# Side-chain chemistry at a minibinder interface with a *Rubellimicrobium mesophilum* protein

The target, a putative metallo-beta-lactamase superfamily protein from *Rubellimicrobium mesophilum*, posed a problem of mixed chemistry. Its site placed nonpolar residues such as Pro106, Ala110, Leu111 and Leu114 among histidines, loop backbone and the charged Asp158 and Arg163. A binder had to cover hydrocarbon surface while leaving polar groups with partners or access to water.

Target sequence: MDHVGWNTMLENGRWVPTFPKARYLIGRSEYEFMTALDDAEQQTMLGDSIRPIVEAGLVELVEMNHVLSPEIGLVPSVGHTPGHVSVMIESEGQRAVITGNIAHHPCQIALSDLVLGDHDPEAAQLTRSRLFAEWADQPILVIGTRFAAPTAGDVVRDSATLRFEVRAPSWRRGE

Starting 67-residue minibinder: MELLLEQRMGPEVTVRTYKDTETGLYVLIIYDADGNVLYETEEADDLADAVREAASEIKDVYDRYYN

Backbone model:
């Protein structure tokens, strides 16, 4: 639930959507998990940040394998939360995956059973093991959402271990 | 020693992965913001084993910044 506070703002004592014309896609399993939490702080956050966009009719509940467009699809990556997804992007023959919370540091690519804040540690470990092995040595830019910069790179095989290999930014300004 | 990866964890801790070019063995070293070594692993055949040795230190850093 970390970055949901941008969804709403306070106006005349009520929380209203910050972006009233936007469409918000929320995974059905993740929404059900969030609404079932028995935690006063989490329920306050839902009331301030999520419920107004639901009440405004701006939310579409989607499955974890939902395809947004030919270029953008969701990849189930459960474990950190029961409904966690990653985002696969493909354009002009190039692929990238935005991993989300399947890993918080590249060392978890090398050691998938290193648990850093997962709701279901066994499921998260399986997710890391399977997905990083699938992406290893493939032409897929892996973007570690939770990694400190540099966040983008490749998963490569190194003997029996996987590791993250950072791609240096090739971006240049002021030719 | 060849530096394979350098990544921060939180605002103040840096984790570096090294490979000894003569032995092919891995070492993981954790630094504070001032560059002091907080932890250095023994040389390991696999990077996973180096990470496993340092796991409690990594978890402590994570808990400091994310819990």
């Amino acid at each position: 639930m970390d970055h949901v506070g941008w969804n709403t703002m306070l106006e005349n004592g009520r929380w209203v959507p910050t972006f009233p014309k936007a469409r918000y896609l929320i995974g059905r399993s993740e929404y059900e998990f969030m609404t079932a939490l028995d935690d006063a702080e989490q329920q306050t956050m839902l009331g301030d940040s999520i419920r107004p966009i639901v009440e405004a009719g701006l939310v579409e509940l989607v499955e974890m394998n939902h395809v947004l467009s030919p270029e953008i699809g969701l990849v189930p990556s459960v474990g950190h939360t029961p409904g966690h997804v990653s985002v696969m992007i493909e354009s002009e023959g190039q692929r990238a995956v935005i991993t989300g919370n399947i890993a918080h540091h590249p060392c978890q690519i090398a050691l998938s059973d290193l648990v850093l804040g997962d709701h279901d540690p066994e499921a998260a470990q399986l997710t890391r093991s399977r997905l990083f092995a699938e992406w290893a040595d493939q032409p897929i830019l892996v973007i570690g959402t939770r990694f400190a910069a540099p966040t983008a790179g490749d998963v490569v095989r190194d003997s029996a271990t996987l590791r993250f290999e950072v791609r240096a930014p090739s971006w240049r300004r002021g030719e | 020693m060849e530096l394979l990866l350098e990544q921060r964890m939180g605002p103040e801790v840096t984790v570096r992965t090294y490979k000894d070019t003569e032995t092919g063995l891995y070492v993981l070293i954790i630094y504070d913001a001032d560059g002091n070594v907080l932890y250095e692993t023994e040389e390991a055949d696999d990077l996973a084993d180096a990470v496993r040795e340092a796991a409690s230190e990594i978890k402590d850093v994570y808990d400091r910044y994310y819990n």

All structures and outcomes described here were computed, and none came from an experiment. Each trial made one mutation in the template, meaning the best design up to that point.

## The helix face

The first trial made L47I in the binder's helix, where Leu47 lay against the target's Ala110 and Arg163. Predicted binding was about the same, and the template was kept. Ile47 touched the same residues, suggesting that either branching pattern fitted here.

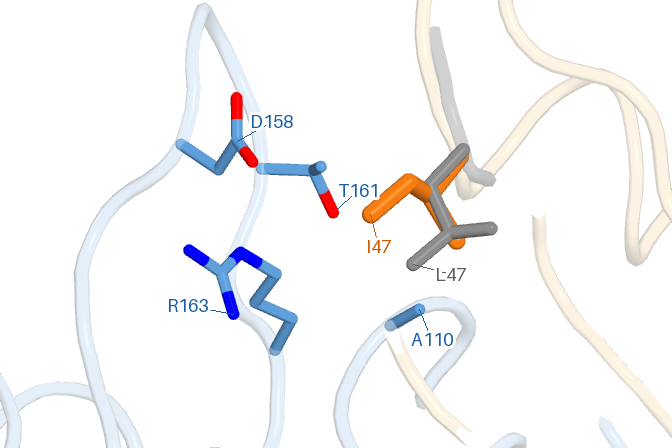
L47I is shown with target Ala110, Asp158, Thr161 and Arg163, with the old side chain gray, the new one orange and target residues blue. These views use one predicted model apiece and draw its polar contacts as dashes; the text counts only contacts that most of the models share.

K59Y replaced binder Lys59, which rested on target Leu114 farther along the helix. The target was predicted to find this variant a far looser partner. No reliable bound arrangement emerged, so new contacts could not be assigned. The slender, flexible lysine may have fitted where a rigid ring could not.

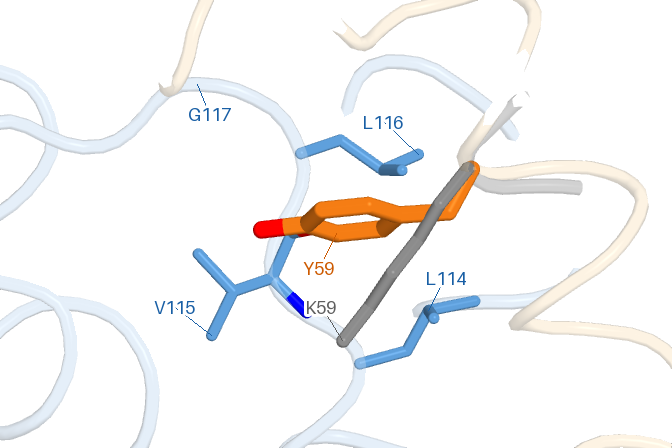
K59Y is overlaid on the template's pose beside target Leu114, Val115, Leu116 and Gly117.

A48L enlarged binder Ala48, which only grazed target Ala110, Leu111 and Thr161. The variant lost much of its predicted affinity and could not be placed with confidence. Alanine's light contact may have reflected a tight space with no room for leucine.

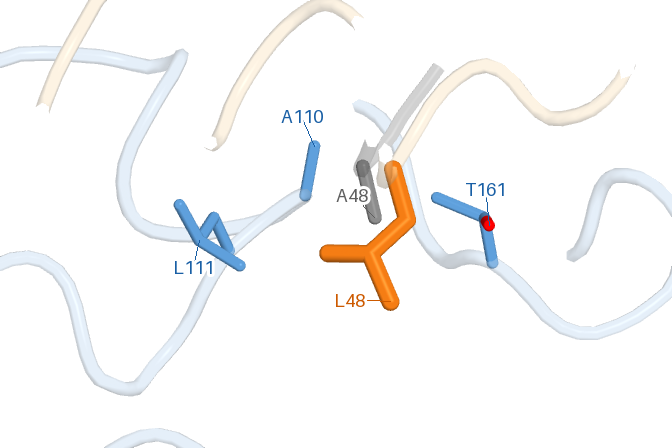
A48L is overlaid on the template's pose near target Ala110, Leu111 and Thr161.

A48W put tryptophan in place of the same lightly touching alanine. By the model's reckoning, this was a far weaker binder than the template, again with no dependable pose. Both results at this position pointed to a need for a small side chain.

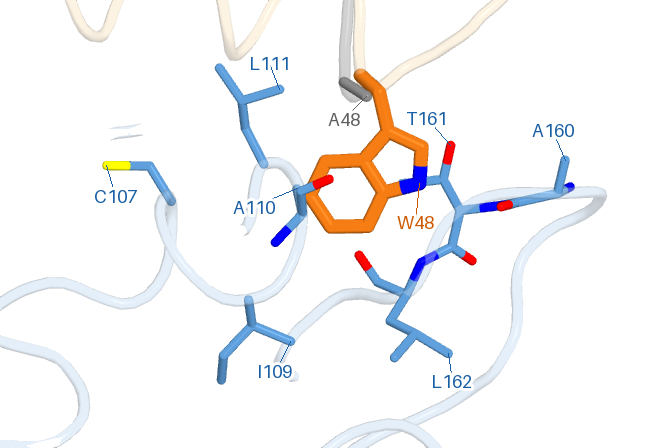
A48W is superimposed on the template's pose among target residues including Ala110, Leu111 and Thr161.

V51L lengthened binder Val51, which sat against target Cys107 and Leu111. The mutation made predicted binding much weaker and left the binder's placement uncertain. Leucine is also hydrophobic, so size or shape was the likelier cause.

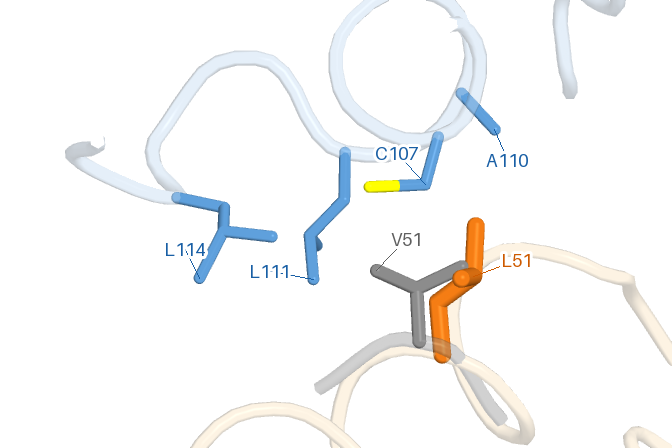
V51L is shown with target Cys107, Ala110, Leu111 and Leu114.

## The first strand

L4E introduced a negative charge at binder Leu4, which contacted target Arg163. The target was expected to find this an essentially unchanged partner, and leucine was retained. Glu4 formed a salt bridge with Arg163, whose benefit may have been offset by the cost of drawing both charges partly out of water.

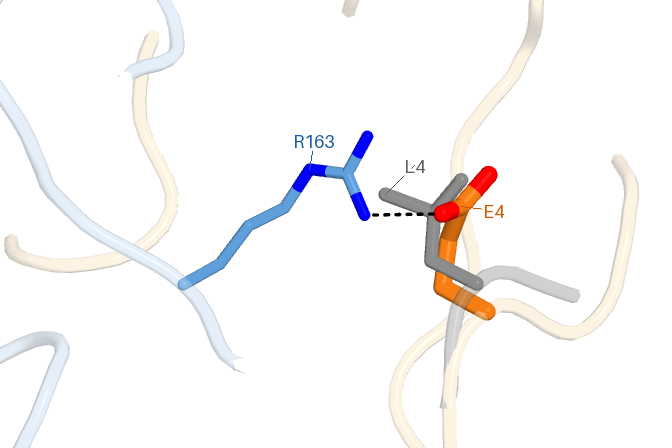
L4E is shown beside target Arg163.

Q7L replaced binder Gln7, which lay against target His105 and Pro106 and hydrogen-bonded to the backbone of Pro150. Computed affinity fell sharply, and no trustworthy complex was obtained. A leucine side chain cannot form hydrogen bonds, so it probably left that backbone group without a partner.

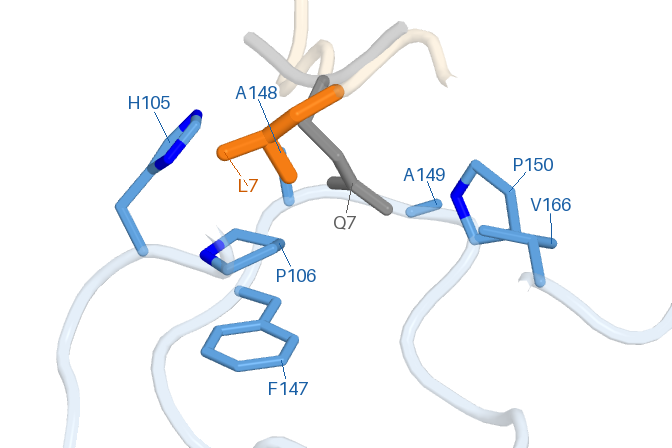
Q7L is overlaid on the template's pose near target residues including His105, Pro106 and Pro150.

## Along the helix

L47W placed a large ring system at binder Leu47, next to target Ala110 and Arg163. The model judged the variant a weaker binder than the template. Trp47 kept both contacts, and binder Arg52 gained a salt bridge with target Asp113. However, binder Leu4 and Leu5 lost their contacts with target Arg163 and Phe164, respectively, suggesting that the added bulk disturbed the strand's fit.

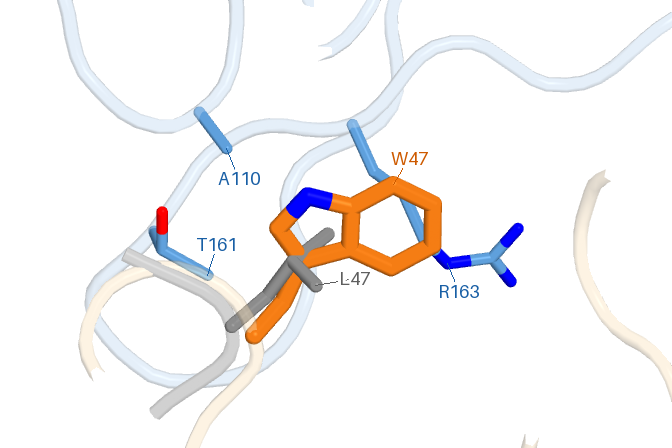
L47W is shown with target Ala110, Thr161 and Arg163.

R52F exchanged binder Arg52, which leaned on target Leu111, for phenylalanine. Modelled binding became far weaker, with no well-defined pose. A hydrophobic neighbor did not guarantee a fit for a hydrophobic ring, perhaps because arginine's flexibility or its charge near target Asp113 also mattered.

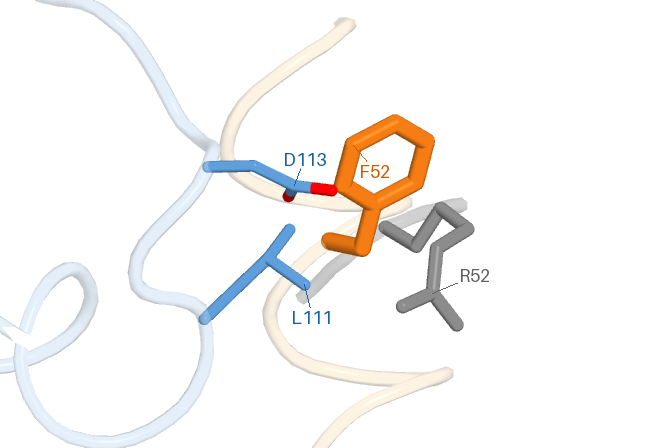
R52F is overlaid on the template's pose beside target Leu111 and Asp113.

I58A shortened binder Ile58, which nestled against target Cys107 and Leu114. The prediction was for a much looser partner, whose position on the target remained unresolved. Alanine probably left uncovered the nonpolar surface that isoleucine had buried.

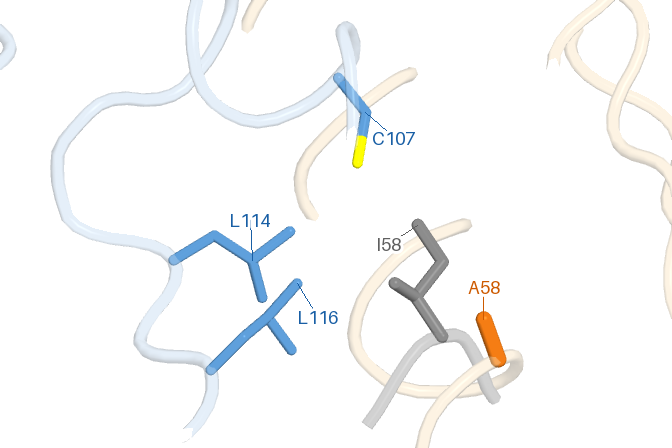
I58A is superimposed on the template's pose near target Cys107, Leu114 and Leu116.

## The first strand and its adjoining loop

P11E changed binder Pro11, a loop residue with no consistent target contact. The variant roughly kept its predicted affinity, and the starting design remained the template. Glu11 also made no lasting contact, which likely explained the neutral result.

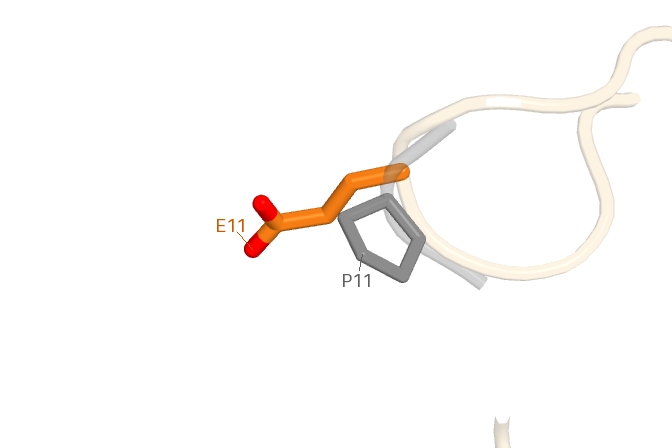
P11E is shown with no target residue near enough to be drawn.

Q7H substituted histidine for binder Gln7, the neighbor of target His105, Pro106 and Pro150. By the model's reckoning it was a stronger binder, and it became the template. His7 preserved glutamine's contacts, including the hydrogen bond to the Pro150 backbone. It added packing against target Pro150 and Phe164 and a backbone hydrogen bond to His105. Taken with Q7L, this suggested that the position rewarded a flat ring that could still form hydrogen bonds.

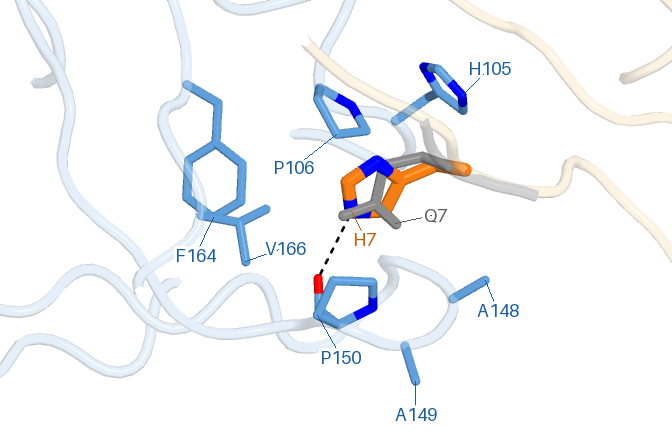
Q7H is shown among target residues including His105, Pro106, Pro150 and Phe164.

M9L altered binder Met9, which rested against target His105. It made predicted binding stronger and was carried forward with Q7H. Leu9 still touched His105, while binder Lys59 regained the contact with target Leu114 seen in the starting design. Leucine is less flexible than methionine and may have paid less to settle into place, although the contacts did not establish this.

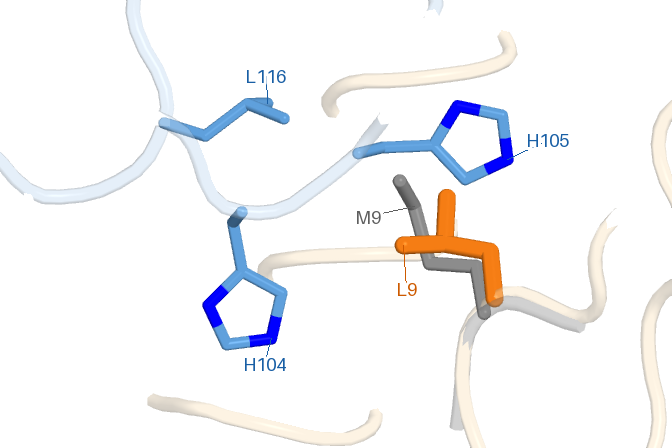
M9L is shown with target His104, His105 and Leu116.

## The helix opposite target Leu111 and Leu114

V51W introduced tryptophan where binder Val51 met target Cys107 and Leu111. The target was predicted to hold this variant far more loosely, and no credible pose was found. As with V51L, the larger side chain probably overfilled a space suited to valine.

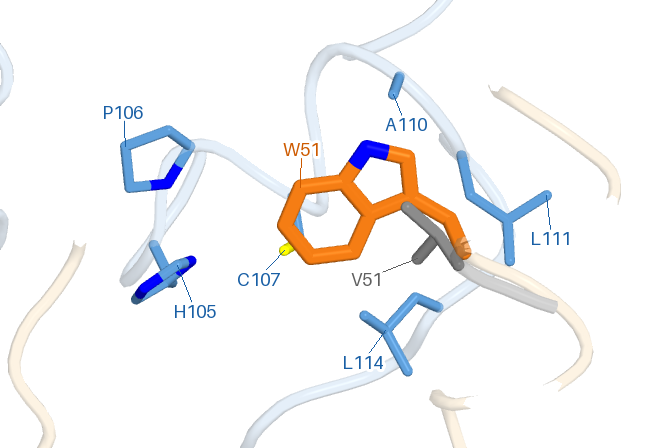
V51W is overlaid on the template's pose near target residues including Cys107, Ala110 and Leu111.

K59I put a branched hydrocarbon at binder Lys59, beside target Leu114. The variant suffered a large loss of predicted affinity. Ile59 contacted target Leu116 instead, so greater hydrophobicity did not preserve the original packing. Lysine's reach or charge may have been needed.

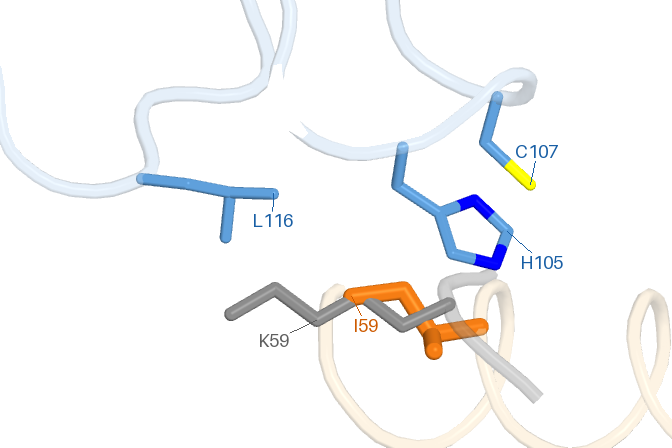
K59I is shown with the template laid onto the variant's pose, near target His105, Cys107 and Leu116.

K59R replaced the same lysine beside target Leu114 while conserving its positive charge. The model rated it a far weaker binder than the template and could not place it reliably. Charge alone therefore seemed insufficient, but the contacts did not explain why lysine outperformed all three replacements.

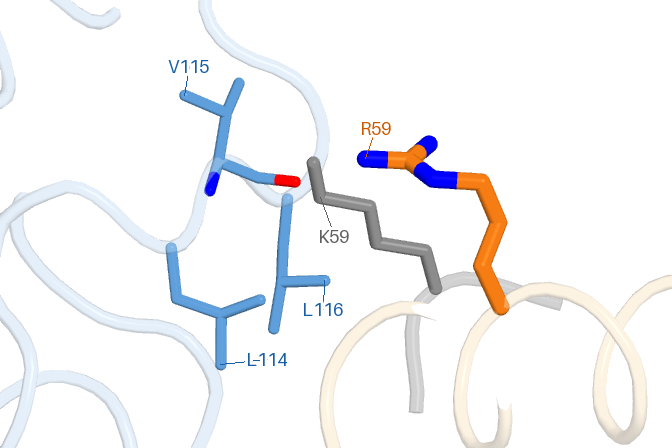
K59R is overlaid on the template's pose beside target Leu114, Val115 and Leu116.

## The strand opposite target His105

L9R brought a positive charge to binder Leu9, which lay against target His105. It made computed binding much weaker and was not retained. The binder shifted, and Arg9 only brushed target His104 and Arg146. Binder Tyr62 gained a hydrogen bond to the backbone of target Leu116, but binder His7 lost its hydrogen bonds to His105 and Pro150 and its packing on Pro150. A long, charged side chain near another arginine may have unseated the strand.

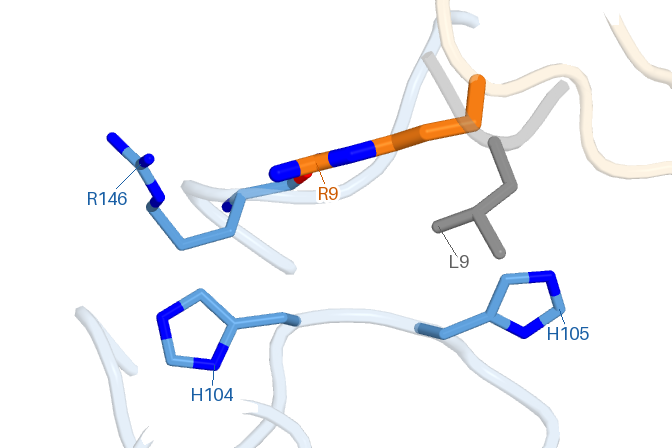
L9R is shown with target His104, His105 and Arg146.

## The complete interface

The best design combined Q7H and M9L. It was predicted to bind far better than the starting design, with a confidently modelled interface.

Final sequence: MELLLEHRLGPEVTVRTYKDTETGLYVLIIYDADGNVLYETEEADDLADAVREAASEIKDVYDRYYN

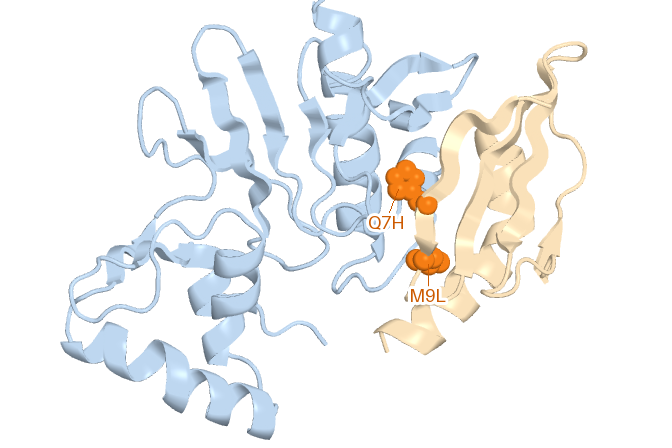
The final complex is shown with the target pale blue, the binder pale orange and the side chains changed by Q7H and M9L as orange spheres.

On the binder's first strand, the predictions favored histidine at position 7, combining hydrogen bonds with packing around target His105, Pro106, Pro150 and Phe164. At position 9 they favored a compact, uncharged leucine against His105.

On the helix, they favored a small Ala48, a close-fitting Val51 and a full-sized Ile58 along the target surface from Cys107 to Leu116, with Arg52 and Lys59 retained. Position 47 accepted leucine or isoleucine, while positions 4 and 11 tolerated glutamate without benefit. Binder Tyr62 covered target His104, Leu116 and Gly117, and binder Lys19 and Tyr26 made polar contacts with target Asp158, but these positions were not varied.

The predictions argued against extra bulk at binder positions 47, 48 and 51, truncation at 58, arginine at 9 or 59, and hydrophobic replacements at 7, 52 or 59. Overall, they favored preserving the helix face and refining the strand's fit around target His105.